Q: The target is inosine-5'-monophosphate dehydrogenase from Archaea, possibly just one domain of it: METGVKAGDCMRRSLVTISEDASMYEAARVMTEAKVGGLLVTDSKKKIYAIMTDDDIVRKAVATKKMDLKVKDIASKPLVGVSASADINEAAKLMGQKNIKRLAVFDAGKIVGIMSERDIVRISPSLYDLIAEKEHLKQ

The starting nanobody, numbered sequentially along its chain, is: QVQLAESGGGLVQPGGSLRLSCSASGGDVDFLGMGWYRQAPGKQRELVASIFDILPASTNYADSVKGRFTISRDNVEKRVYLEMNNLKPEDTAVYYCNANNGLEDYWGQGTQVTVSS

The predicted pose of the binder on its target:
Amino acid sequence: METGVKAGDCMRRSLVTISEDASMYEAARVMTEAKVGGLLVTDSKKKIYAIMTDDDIVRKAVATKKMDLKVKDIASKPLVGVSASADINEAAKLMGQKNIKRLAVFDAGKIVGIMSERDIVRISPSLYDLIAEKEHLKQ
Amino acid sequence: QVQLAESGGGLVQPGGSLRLSCSASGGDVDFLGMGWYRQAPGKQRELVASIFDILPASTNYADSVKGRFTISRDNVEKRVYLEMNNLKPEDTAVYYCNANNGLEDYWGQGTQVTVSS
Repeated sequence: METGVKAGDCMRRSLVTISEDASMYEAARVMTEAKVGGLLVTDSKKKIYAIMTDDDIVRKAVATKKMDLKVKDIASKPLVGVSASADINEAAKLMGQKNIKRLAVFDAGKIVGIMSERDIVRISPSLYDLIAEKEHLKQ
Repeated sequence: QVQLAESGGGLVQPGGSLRLSCSASGGDVDFLGMGWYRQAPGKQRELVASIFDILPASTNYADSVKGRFTISRDNVEKRVYLEMNNLKPEDTAVYYCNANNGLEDYWGQGTQVTVSS
């Protein structure tokens, strides 16, 4: 099912990054200041290779009492992405298949944004069932 | 400090083949994406092919080169290649190597490809 809406049309264009060596506290502070729930993670050689989310902090550090972990220890790897020209149903399908709620969006050889489940649902609520149903069945 | 160097350009007859190579040196940097752009006289620089180190595996080609050009990369040696087959006069351009870490672009100086009978 094709919506006619492209990933580039509904993605968040502001790219906020965090070093893989950063603390949970620094990551949370950057999220708060930039008003984002997901950060692009850079390695020691400046390559973006992962996404870290507020949910990662809650579930992987706070809930487990491991607040001394670094971003690299809990970030969602590997980086998963779609073309900015891809239909958002392709993005939703990929999120369901990989059991993730955020994707990198790329165009013309570089990352141009981050797309979330929420961004998709805002445009096409029916795609939420595709994402959520896969997550439910895998539990 | 990062430097990209292209090689493999030249003069070729229509229908011929060339293999472009690009290597990265200098700096302590890894690349998320690598690719090739071209610019013909009086035209804007355009994407020819790109390859990303993401999942799912992602390669992109300009419509004009699909089926004729193949991009590949060697992440260990930090090289990118463009195999150009069945070359046409409209492929004549300066070809630029591009690499990026996901945020910043690095560019080579370009290599001339001329397709002429």

A: All structures and binding outcomes here are predicted by computation rather than measured.

Q: What happens with P to V at position 56 and A to V at position 57 in CDR2, plus L to E at position 103 in CDR3?

A: The predicted effect is strongly negative. Originally, P56 rests on the target's L94, A57 has no stable partner, and L103 lies against the target's L15 and I48. The variant cannot be placed reliably, and no single edit can be blamed.

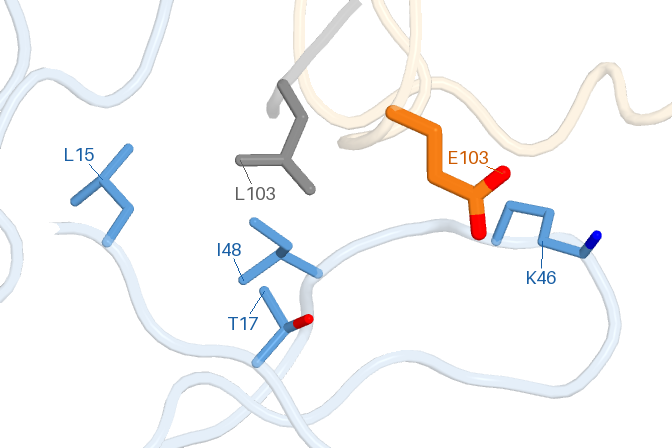
L to E at position 103, overlaid on the earlier pose near target L15 and I48, with the old side chain gray, the new orange and target residues blue. These views use one predicted model apiece and draw its polar contacts as dashes; some don't hold up in repeat predictions, and the text doesn't count them.

Q: And L to Q at position 32, in CDR1?

A: It scores below the starting design. L32 sits against the target's L79 and I111, while the glutamine version has no dependable placement. A polar amide probably suits that hydrophobic patch poorly.

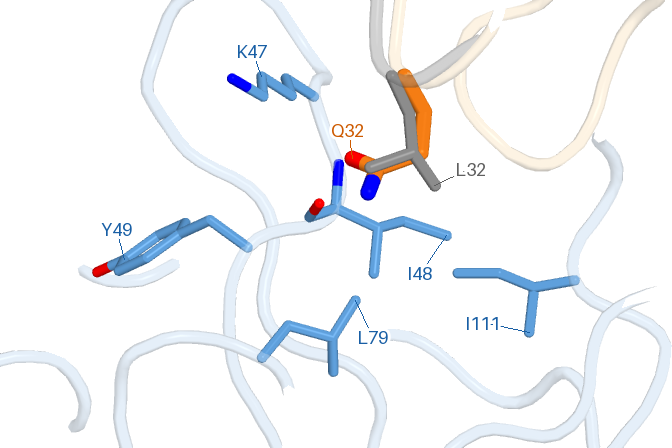
L to Q at position 32, with target L79 and I111.

Q: What about L to F at position 55, in CDR2?

A: A predicted gain makes this the best design so far. The backbone hydrogen bonds to the target's L79 and G81 persist, while the side chain moves from the target's P78 to V80 and K98. The larger ring may cover that surface better, although the binder's D30 loses its backbone bond to target K45.

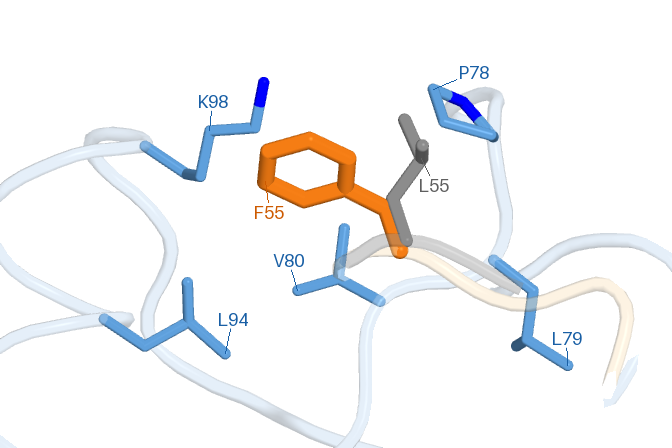
L to F at position 55, with target P78, V80 and K98.

Q: How does P to V at position 56 fare alone?

A: It comes out far behind in the prediction. Proline touches the target's helix at L94, and with valine the binding arrangement becomes uncertain. In this setting, the loop may rely on proline's rigidity.

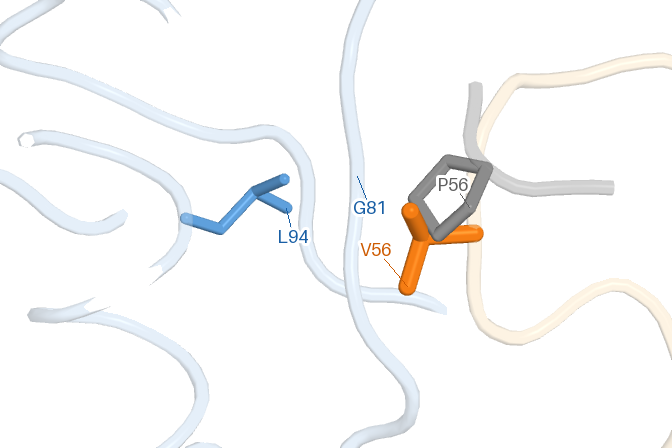
P to V at position 56, with target G81 and L94.

Q: What about F to E at position 55, P to V at position 56 and L to E at position 103?

A: The predicted effect is positive, and all three edits carry forward. E55 keeps the backbone bond to target G81, loses the one to L79, and forms a salt bridge with the target's K98. V56 leaves the target's L94 for G81, V82 and F106, while E103 shifts from target I48 to T17. The binder's framework residues Y37 and L47 also reach target A108 and G109, and its L32 trades I111 for F106.

Valine's effect thus depends on context. Perhaps the new charge pair holds CDR2 where valine fits, but no edit can take sole credit.

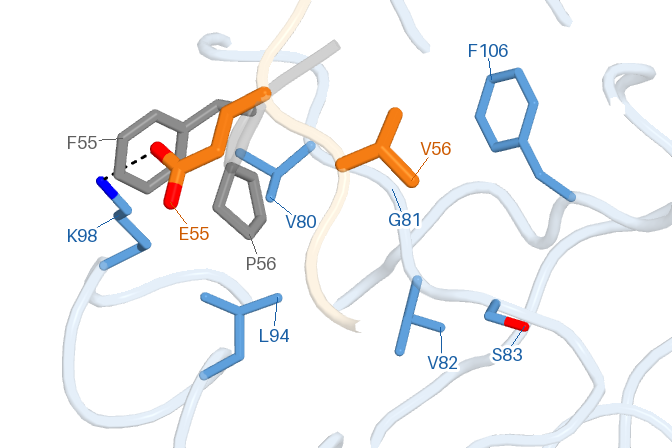
F to E at position 55 and P to V at position 56, with target G81, V82, K98 and F106.

Q: Next, D to N at position 53 and A to V at position 57 in CDR2, with E to D at position 104 in CDR3?

A: That is a large predicted loss, with no trustworthy pose. In the best design so far, D53 pairs with the target's K47, A57 makes backbone hydrogen bonds to the target strand at G81 and S83, and E104 has no lasting contact. A branched valine might disturb the strand pairing, though the edits cannot be separated.

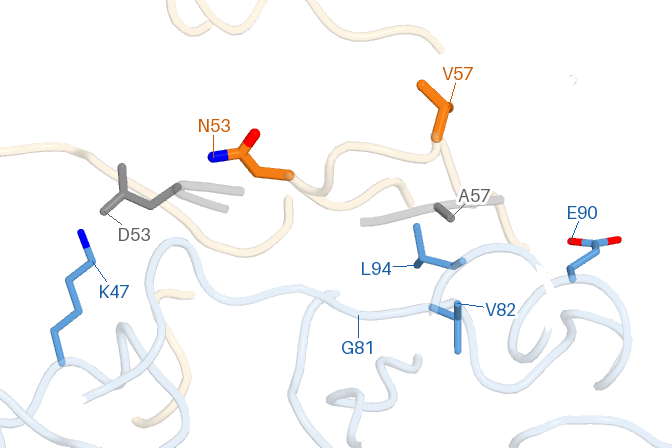
D to N at position 53 and A to V at position 57, with target K47, G81 and V82.

Q: And V to D at position 29, in CDR1, with E to D at position 104?

A: The pair scores far below the best design so far and cannot be positioned with confidence. V29 only grazes the target's K45 and E104 has no regular partner, so the contacts explain little. Valine may help support CDR1's shape.

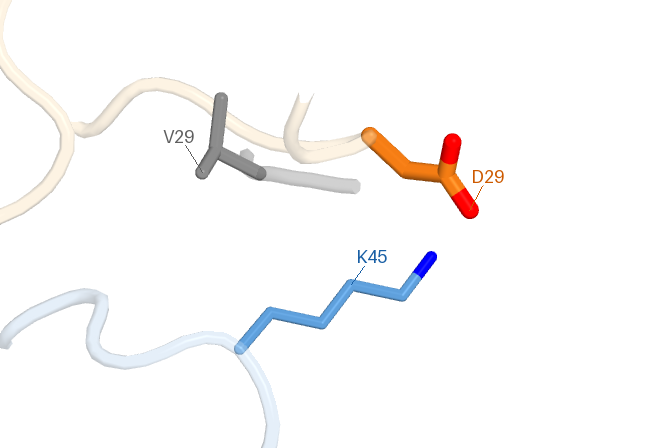
V to D at position 29, overlaid on the earlier pose near target K45.

Q: What do A to V at position 57 and S to G at position 58 do in CDR2?

A: They bring a large predicted loss. V57 bonds to the target backbone at L79 and G81 instead of G81 and S83, and leans on target P78, suggesting that the loop slips along the strand. Glycine gives up serine's hydrogen bond to target E90 and merely brushes G81. The framework contacts with target A108 and G109 also disappear.

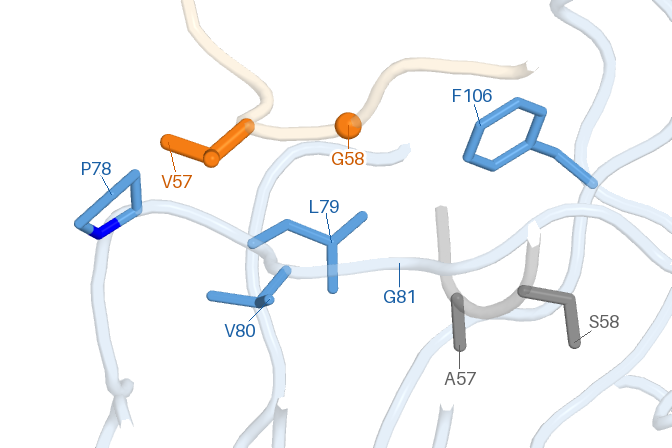
A to V at position 57 and S to G at position 58, with the old binder overlaid on the new pose near target P78, L79 and G81.

Q: How about V to D at position 56, with G to S at position 102 in CDR3?

A: The prediction puts this far behind, with its placement unresolved. V56 nestles against the target's G81, V82 and F106, a nonpolar site where a charge is probably costly. G102 only skims target I48 and I111, but replacing it could also strain CDR3.

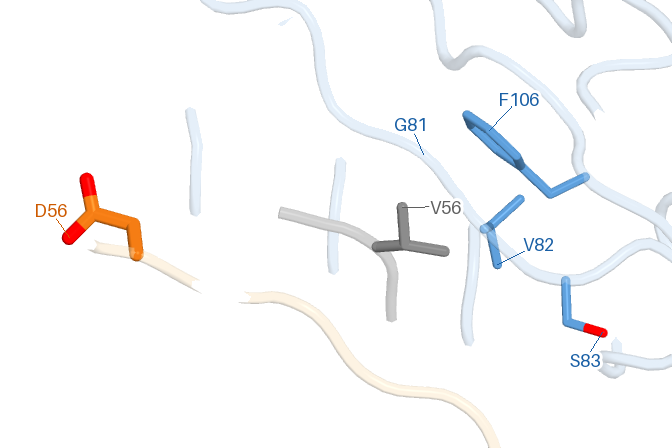
V to D at position 56, overlaid on the earlier pose near target V82 and F106.

Q: And S to G at position 58 with E to D at position 104?

A: This comes out ahead in the prediction and becomes the best design so far. The hydrogen bond to target E90 goes, leaving G58 in faint contact with the target's S83, A86 and E90. Neither acid at position 104 has a steady partner, so the contacts do not explain the gain. It does cast suspicion on V57 and D29 in the earlier rounds containing one or the other of these edits.

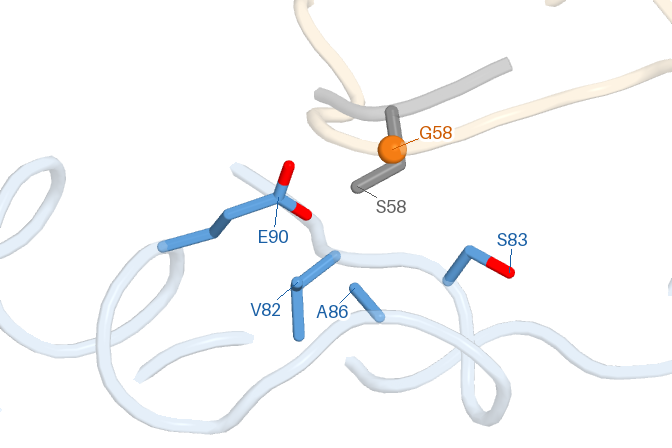
S to G at position 58, with target S83, A86 and E90.

Q: What does D to N at position 53 do alone?

A: The predicted effect is about neutral, and the edit is not kept. Asparagine loses the salt bridge to target K47 and finds no replacement, while the binder's L32 regains target I111. That bridge appears dispensable here.

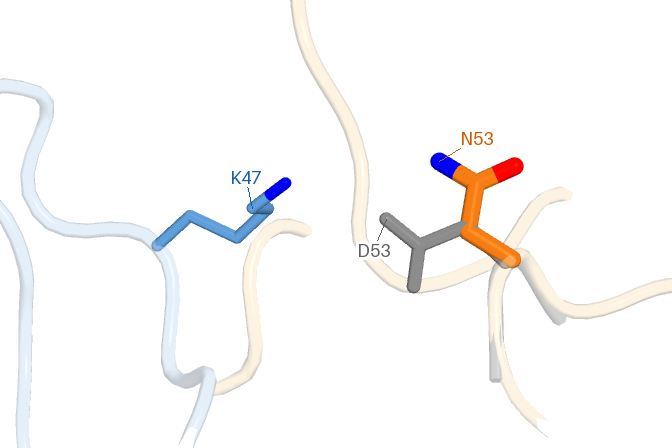
D to N at position 53, with target K47.

Q: What about L to R at position 32, with F to Y at position 52 and I to G at position 54 in CDR2?

A: The predicted loss is large, and no clear pose emerges. All three original residues touch the target's F106, with F52 also reaching G109 and I54 reaching L79 and V80. Adding a charge and a hydroxyl while removing a side chain plausibly breaks up this hydrophobic cluster.

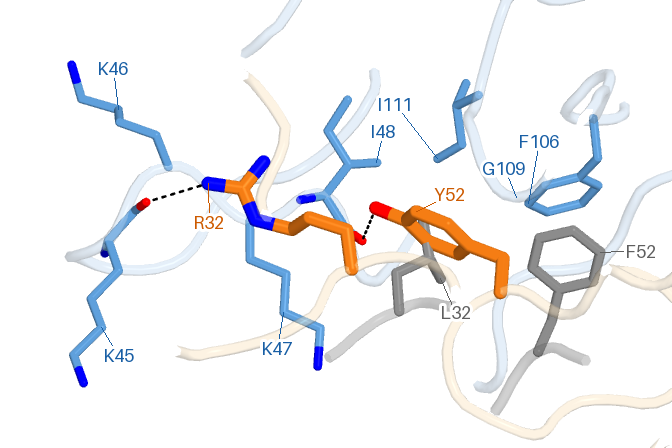
L to R at position 32 and F to Y at position 52, with target F106, G109 and I111.

Q: And D to S at position 53?

A: It scores far below the best design so far. Serine hardly reaches target K47, which pairs with the binder's D30 instead. The binder's D28 stops resting on target K45, and its L32 picks up I111. Asparagine also loses the salt bridge without this penalty, so the size or shape it shares with aspartate may matter more than charge.

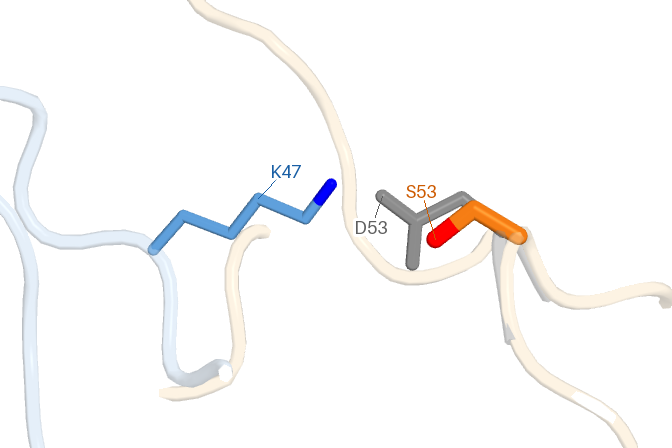
D to S at position 53, with target K47.

Q: How do F to R at position 31 in CDR1, F to Y at position 52 and D to H at position 53 fare?

A: Their predicted effect is strongly negative, leaving the arrangement undetermined. F31 lightly touches the target's K47, D53 pairs with it, and F52 lies on target F106 and G109. Arginine could repel that lysine, and either other edit could crowd its site, but none is isolated.

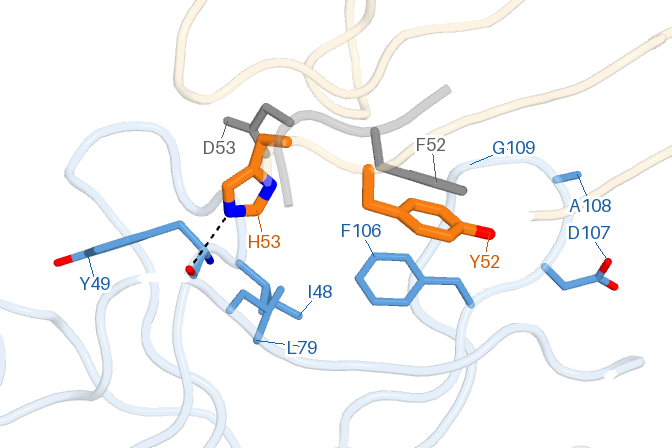
F to Y at position 52 and D to H at position 53, with target L79, F106 and G109.

Q: And F to R at position 31 with V to I at position 56?

A: This falls far behind in the prediction, without a reliable pose. Arginine again brings positive charge near the target's K47. Isoleucine stays hydrophobic but may overfill valine's place against target G81, V82 and F106. Either could be responsible.

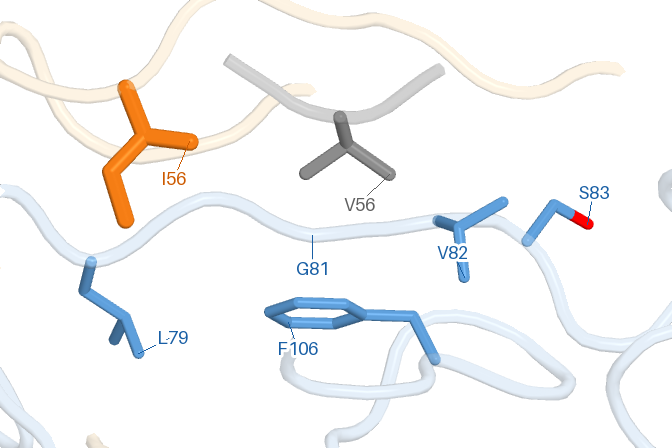
V to I at position 56, overlaid on the earlier pose near target G81, V82 and F106.

Q: What about F to H at position 31, L to E at position 32 and G to F at position 102?

A: The result is a large predicted loss and an uncertain placement. F31 has only slight contact with target K47, but glutamate replaces a leucine lying against target F106, and a bulky ring replaces glycine beside target I48 and I111. Buried charge or crowding could each contribute.

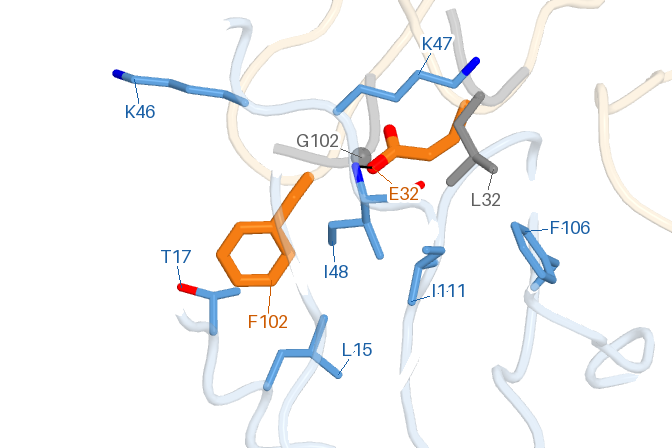
L to E at position 32 and G to F at position 102, with target I48, F106 and I111.

Q: Which design is best overall?

A: The one from round ten, which scores far above the start and has a confidently predicted interface. It carries E55, V56, G58, E103 and D104: QVQLAESGGGLVQPGGSLRLSCSASGGDVDFLGMGWYRQAPGKQRELVASIFDIEVAGTNYADSVKGRFTISRDNVEKRVYLEMNNLKPEDTAVYYCNANNGEDDYWGQGTQVTVSS

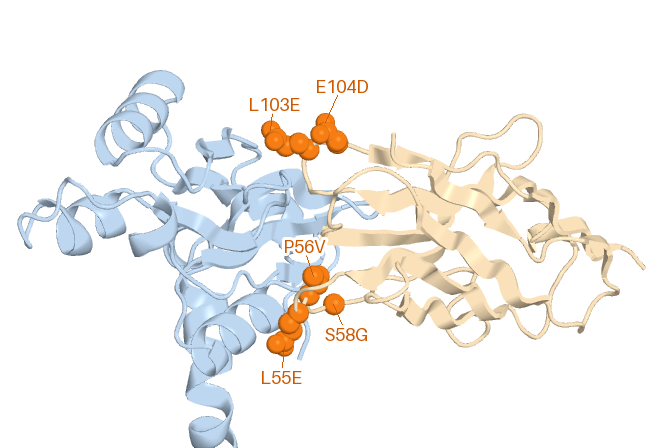
The final complex, with the target pale blue, the binder pale orange and side chains that differ from the start as orange spheres.

Q: What does this target want from a binder?

A: The predictions favor a hydrophobic center, with the binder's L32, F52, I54 and V56 gathered around target F106. Beside it, the backbones of binder E55, A57 and T59 bond to the target strand at G81 and S83, with small residues at positions 57 and 58. The binder's Y37, L47 and N100 hold the target's A108 and G109 loop, while its N101 bonds to the backbone at K46 and I48, and its E103 to T17.

Around the rim, the favored design sets acids against target lysines: D28 and D30 with K45, D53 with K47, E55 with K98, and D105 with K110. Position 53 tolerates asparagine but not serine, and V56 is favored only in the company of E55 and E103.

The predictions argue against polar residues at binder position 32 and, from combined edits only, against valine at 57, aspartate at 29, and replacing F31, F52, I54, V56 or G102.